Scientist: The target is an S-protein homolog from Rhododendron, possibly a single domain of it: MKATNFAILTIVLSLFFSPSSAKTLKDSLFPMIEVTLSNESGDNIYHLCNFNSSQKSFNLLPKGEKVSWQFRQHLFPTRWCYLYLNDEKHGFFWAYTVRLKCKECAWKITNGPYIYRMRDKIWELAYLHPIPGTSFDPDGR

The starting binder is a nanobody, numbered sequentially along its chain: EVQLVESGGGLVQAGGSLRLSCVASGITYGLYFMAWYRQPPGNERDWVATIEFKVTKYADSVKGRFTVSRDNAKNTLYLQMNSLEPEDTATYYCWDIIDDIWGQGTLVTVSS

Computed backbone of the complex, before any changes:
Amino acid sequence: MKATNFAILTIVLSLFFSPSSAKTLKDSLFPMIEVTLSNESGDNIYHLCNFNSSQKSFNLLPKGEKVSWQFRQHLFPTRWCYLYLNDEKHGFFWAYTVRLKCKECAWKITNGPYIYRMRDKIWELAYLHPIPGTSFDPDGR
Amino acid sequence: EVQLVESGGGLVQAGGSLRLSCVASGITYGLYFMAWYRQPPGNERDWVATIEFKVTKYADSVKGRFTVSRDNAKNTLYLQMNSLEPEDTATYYCWDIIDDIWGQGTLVTVSS
């Protein structure tokens, strides 16, 4: 049976690929990342983030509390969060991109999500955007 | 597989009401990022309403007459349409914005 000359060969080759070489290359290209949201807004907020497939509903983040996710960085990762602070302040932001250049990415949520830039020693705001990738925008799209 | 099925369309007299339903299955993030669009005969799709978590927004032409709501237990999005006018005649579609999936549409005809 040649079920599959390519499928079987692919499986066999991946099984015999050097685990330590693959792990070393994987750790070099795809480091472990931790992203934290700390609610310093003074009120309860709600969030929904695409860090893991099990979060499919909005979660409450109580005043003064924090939430974290850990994942291995993939090539060109898409890690967004939707924040609801109130009816005037809500939307999507990129909670992780390779451009952030952090392994421990800490967001402070006040009137918006701020991340600390160690080089400049300042908190930088990420703007909250409407649903990304949609052609829908009643005011201009 | 994500699937949206609209229902509740039909023929109604001007001034009447209809409630449209959009039943979802396989949807990734619940019914938190959904929209209603409509396509009048011979025209392009026009935005009607959006629900984004608990914030709702409406096109000016339907404000005060249409209400979008969500029942997550039934995986159903609703569009309550009151005070219908002949200009509301269209095929109405629900849209899962994150998954970029459209339903098949349900026809609403408002007679004068």

Where does it sit?

Colleague: On target strands rich in aromatic residues, including Tyr46, Phe58, Trp80, Tyr82, Tyr84, His90 and Phe92, and on neighboring loops. All structures and binding effects here are computed, not measured.

Scientist: The first step is Phe33→Asp/Ile97→Tyr in the binder. What happens?

Colleague: Predicted binding is much weaker, with no reliable pose. In CDR1, Phe33 lies against target Leu48, Phe58, Tyr82 and Phe92, while Ile97 in CDR3 meets target Ile131. Burying a charge in that oily patch is probably costly, though Tyr97 may contribute.

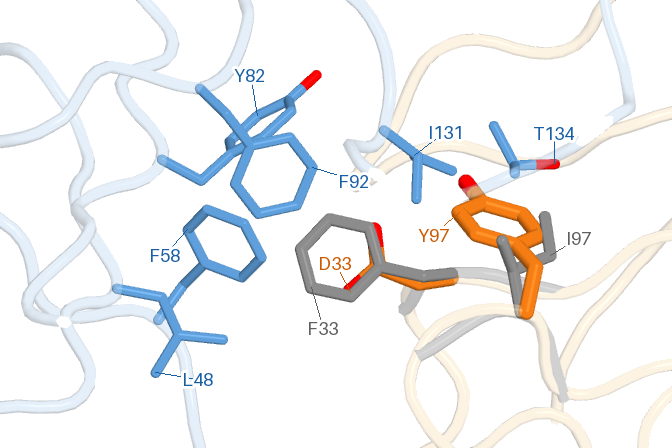
Phe33→Asp/Ile97→Tyr overlaid on the earlier pose near target Phe58, Tyr82 and Ile131, with old side chains gray, new ones orange and target residues blue. Each close-up shows one of several predicted models, with close polar atoms joined by dashes; only those that persist from model to model count as bonds in the text.

Scientist: And Tyr32→Phe/Phe53→Gly?

Colleague: It is predicted to bind far worse, and its placement is uncertain. Tyr32 in CDR1 touches target Ser57 and Phe58; Phe53 in CDR2 rests on target Tyr46, Phe58 and Tyr84. Losing a whole ring seems more disruptive than losing a hydroxyl, but the swaps come together.

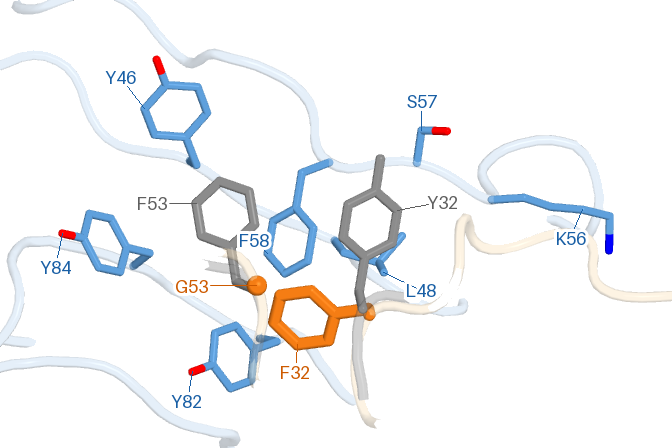
Tyr32→Phe/Phe53→Gly overlaid on the earlier pose near target Tyr46, Ser57, Phe58 and Tyr84.

Scientist: What about Phe53→Pro/Lys54→Leu?

Colleague: Much weaker predicted binding, without a dependable pose. Proline removes the aromatic ring and may distort CDR2, while leucine replaces a lysine that lies along target Tyr84.

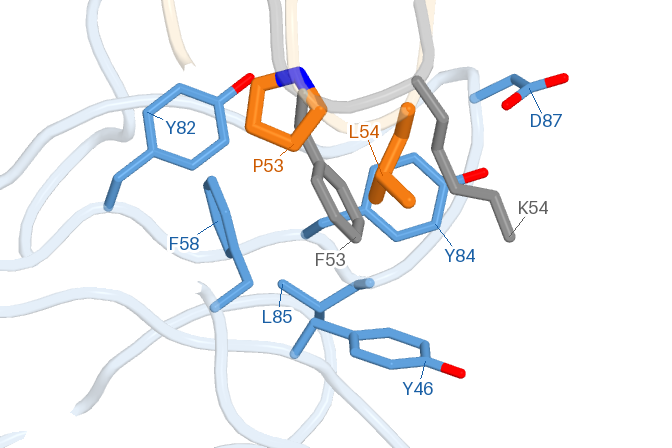
Phe53→Pro/Lys54→Leu overlaid on the earlier pose near target Tyr46, Phe58 and Tyr84.

Scientist: How does Tyr29→Trp/Val55→Ile fare?

Colleague: Predicted binding is stronger, making this the current lead. In CDR1, Trp29 keeps tyrosine's contacts with target Leu48 and Trp80 and trades Lys56 for Asn50. In CDR2, Ile55 meets target Tyr84 and His90, as valine does. Either larger side chain may fill its space more snugly.

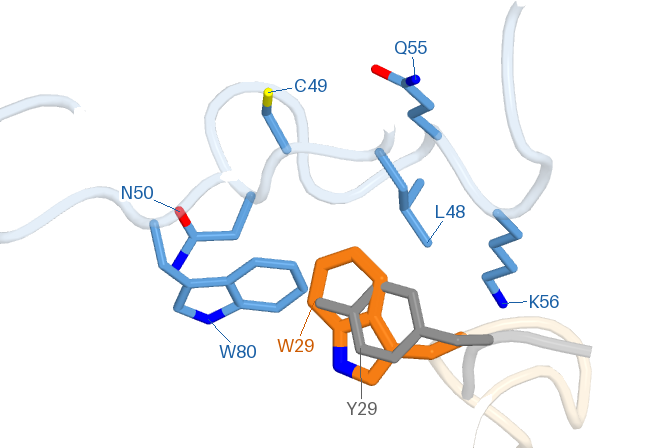
Tyr29→Trp beside target Leu48, Asn50, Lys56 and Trp80.

Scientist: From there, Lys54→Met/Trp95→Tyr?

Colleague: That is predicted to bind worse. Met54 still lies on target Tyr84, and Tyr95 in CDR3 loses only tryptophan's faint touch on target Gly133. These contacts don't explain the decline.

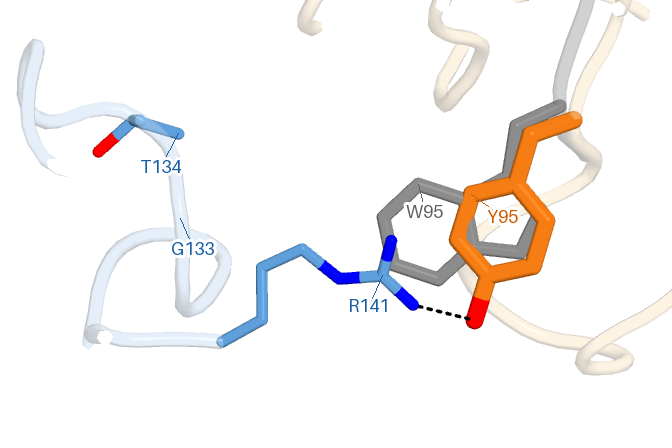
Trp95→Tyr near target Gly133, Thr134 and Arg141.

Scientist: What does Glu52→Thr/Trp95→Arg do?

Colleague: Predicted binding is weaker. Glu52 in CDR2 hydrogen-bonds to target Tyr82 and His90 and rests against Ile131; the shorter threonine merely grazes Tyr82. Position 95 stays marginal, brushing target Phe136 instead of Gly133. The lost hydrogen bonds are a plausible cause, though both steps replacing Trp95 fall behind.

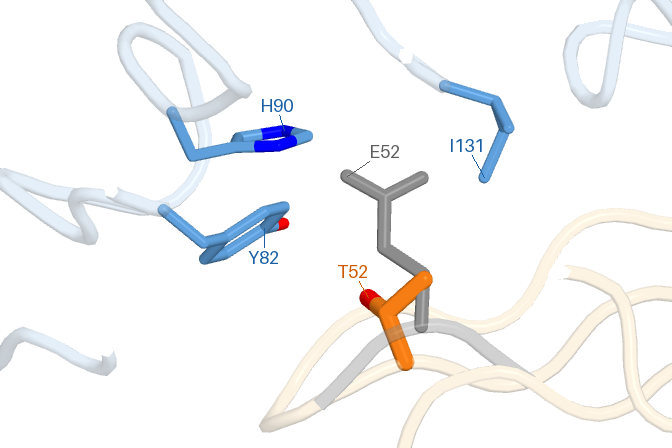
Glu52→Thr beside target Tyr82, His90 and Ile131.

Scientist: And Thr28→Arg/Asp100→Asn?

Colleague: This variant is predicted to bind better and becomes the current lead. Thr28 in CDR1 only skims target Lys56, whereas Arg28 rests on target Ser54 and forms a backbone-to-backbone hydrogen bond with Gln55. Trp29 also gains target Ser54 and Gln55, and Tyr32 gains Leu48, suggesting that CDR1 settles closer. Position 100 in CDR3 has no lasting contact either way, but removing its charge could still matter.

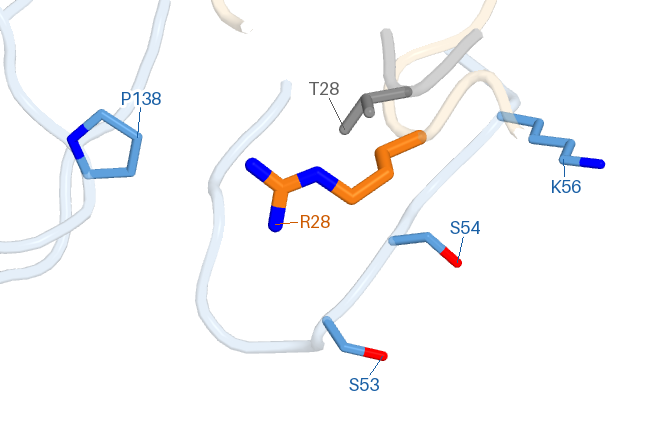
Thr28→Arg near target Ser53, Ser54 and Lys56.

Scientist: How about Ile27→Leu/Glu52→Phe?

Colleague: Predicted binding is far weaker. Position 27 in CDR1 grazes target Lys56 with either residue. Phe52 reaches target Tyr82, His90 and Ile131 but cannot make glutamate's hydrogen bonds, so filling the space appears insufficient. Arg28 also loses its hold on the target loop and Trp29 loses Ser54, which either swap might cause.

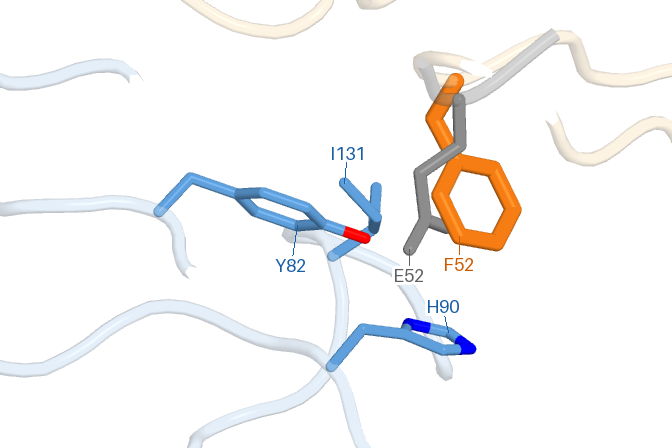
Glu52→Phe beside target Tyr82, His90 and Ile131.

Scientist: What comes of Arg28→Gln/Trp29→Tyr?

Colleague: The pair is predicted to bind worse. Gln28 only brushes target Lys56, giving up Ser54 and the backbone bond. Tyr29 holds target Leu48, Asn50 and Trp80 but lets go of Ser53, Ser54 and Gln55, and Tyr32 leaves Leu48. Arginine and tryptophan may work together to seat CDR1.

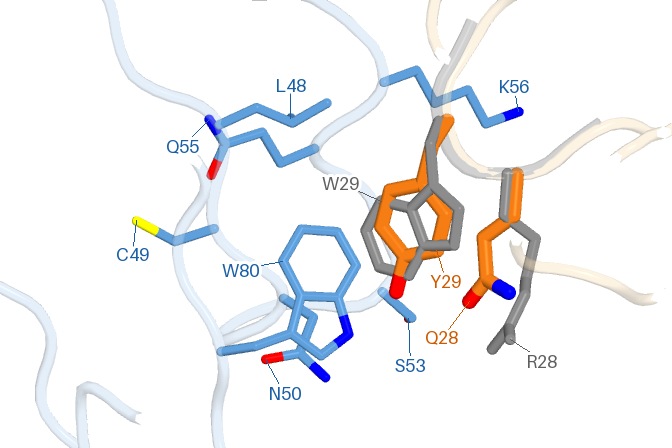
Arg28→Gln/Trp29→Tyr near target Leu48, Asn50, Gln55 and Trp80.

Scientist: And Phe53→Leu/Lys54→Met?

Colleague: It is predicted to bind much worse, with no trustworthy pose. The earlier Met54 variant keeps its pose, which points toward Leu53. Leucine is hydrophobic but lacks a flat ring to lay against the target's aromatics.

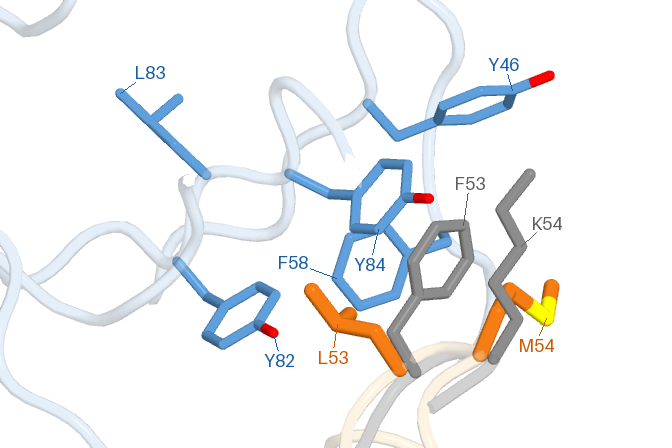
Phe53→Leu/Lys54→Met overlaid on the earlier pose near target Tyr46, Phe58 and Tyr84.

Scientist: What happens with Trp29→Ser/Ile97→Met?

Colleague: Predicted binding is much weaker. Tryptophan's broad contact, from target Leu48 and Trp80 to the Ser54 loop, shrinks to a slight touch on Lys56. Arg28 loses its contacts, and Tyr32 loses target Leu48. Met97 still meets target Ile131, so the missing ring is the likelier cause.

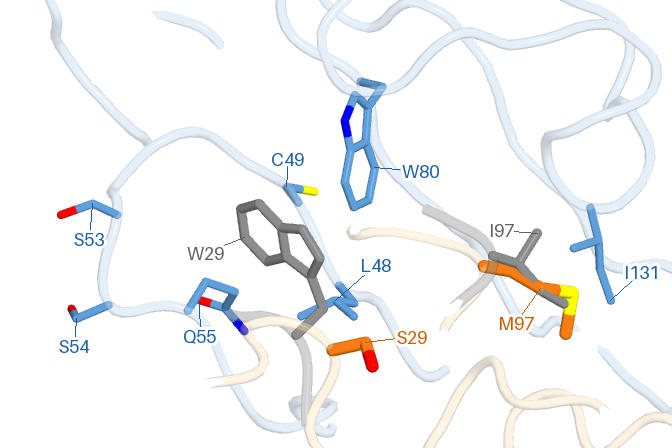
Trp29→Ser/Ile97→Met near target Leu48, Ser54, Trp80 and Ile131.

Scientist: How does Phe53→Trp/Ile55→Ala do?

Colleague: Far worse, by prediction. Trp53 retains target Tyr46, Phe58 and Tyr84, but Ala55 no longer reaches Tyr84 or His90. That gap may be responsible, although the bulkier ring could also fit poorly.

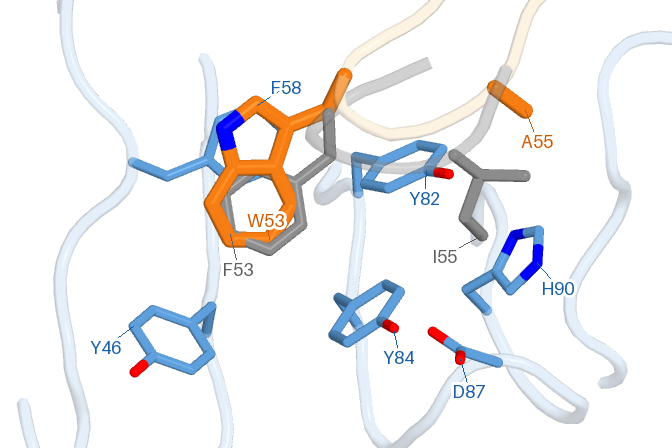
Phe53→Trp/Ile55→Ala near target Tyr46, Phe58, Tyr84 and His90.

Scientist: And Phe53→Ser/Ile98→Val?

Colleague: Much weaker binding is predicted, and no clear pose emerges. Small, polar serine probably leaves the target's aromatic patch uncovered, while valine shortens the CDR3 side chain that meets target Phe92.

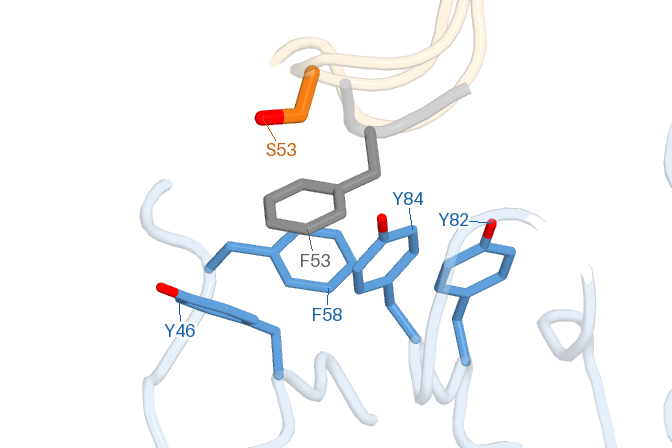
Phe53→Ser overlaid on the earlier pose near target Tyr46, Phe58 and Tyr84.

Scientist: What about Phe53→Leu/Ile98→Phe?

Colleague: This is predicted to bind far worse, with its position unresolved. Phe98 might crowd target Phe92, but both Leu53 variants lose their pose despite different partner swaps, which strengthens the suspicion of leucine.

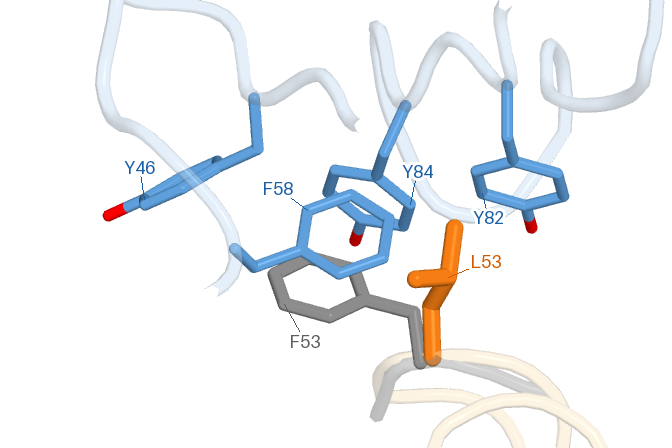
Phe53→Leu overlaid on the earlier pose near target Tyr46, Phe58 and Tyr84.

Scientist: And Gly30→Leu/Phe33→Asn?

Colleague: Predicted binding is far weaker, with no credible pose. Gly30 only skims target Gln55 and Lys56, but leucine could strain CDR1. Asn33 replaces a ring that, in the current lead, spans target Leu48, Phe58, Tyr82, Phe92 and Ile131. Alongside Asp33, this suggests that polar residues suit the patch poorly even when uncharged.

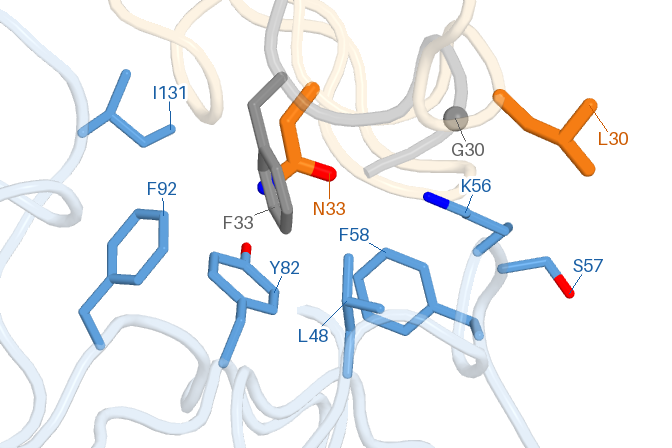
Gly30→Leu/Phe33→Asn overlaid on the earlier pose near target Leu48, Lys56, Phe58 and Phe92.

Scientist: Which design is best overall?

Colleague: The one carrying Thr28→Arg/Tyr29→Trp/Val55→Ile/Asp100→Asn. It is predicted to bind far better than the start, with moderate confidence in the modelled interface. Its sequence is: EVQLVESGGGLVQAGGSLRLSCVASGIRWGLYFMAWYRQPPGNERDWVATIEFKITKYADSVKGRFTVSRDNAKNTLYLQMNSLEPEDTATYYCWDIIDNIWGQGTLVTVSS

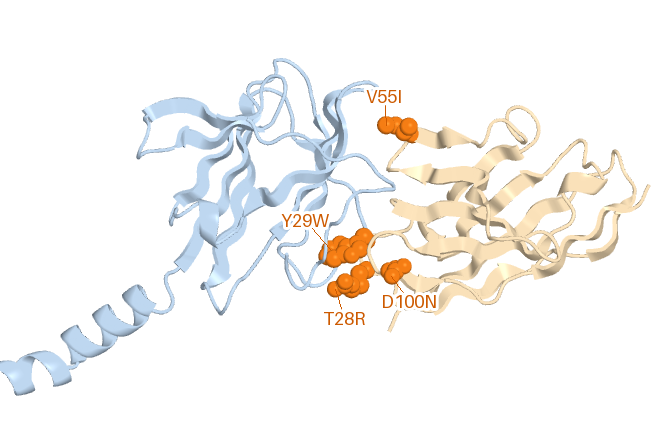
The final complex, with the target pale blue, the binder pale orange and side chains that differ from the start as orange spheres.

Scientist: So what does this target want from a binder?

Colleague: The predictions favor aromatic rings on its hydrophobic surface: binder Phe33 over target Leu48, Phe58, Tyr82 and Phe92, and Phe53 against Tyr46, Phe58 and Tyr84. They favor Trp29 with Arg28 along the target's Ser54 loop, and Glu52 for hydrogen bonds to target Tyr82 and His90. Around these, binder Tyr32, Lys54 and the hydrophobic Ile55, Ile97 and Ile98 complete the interface.

They disfavor polar residues at binder position 33, non-aromatic ones at 53, very small ones at 29 or 55, and losing the hydrogen bonds at 52. Because every step pairs its swaps, each single-position preference remains an inference.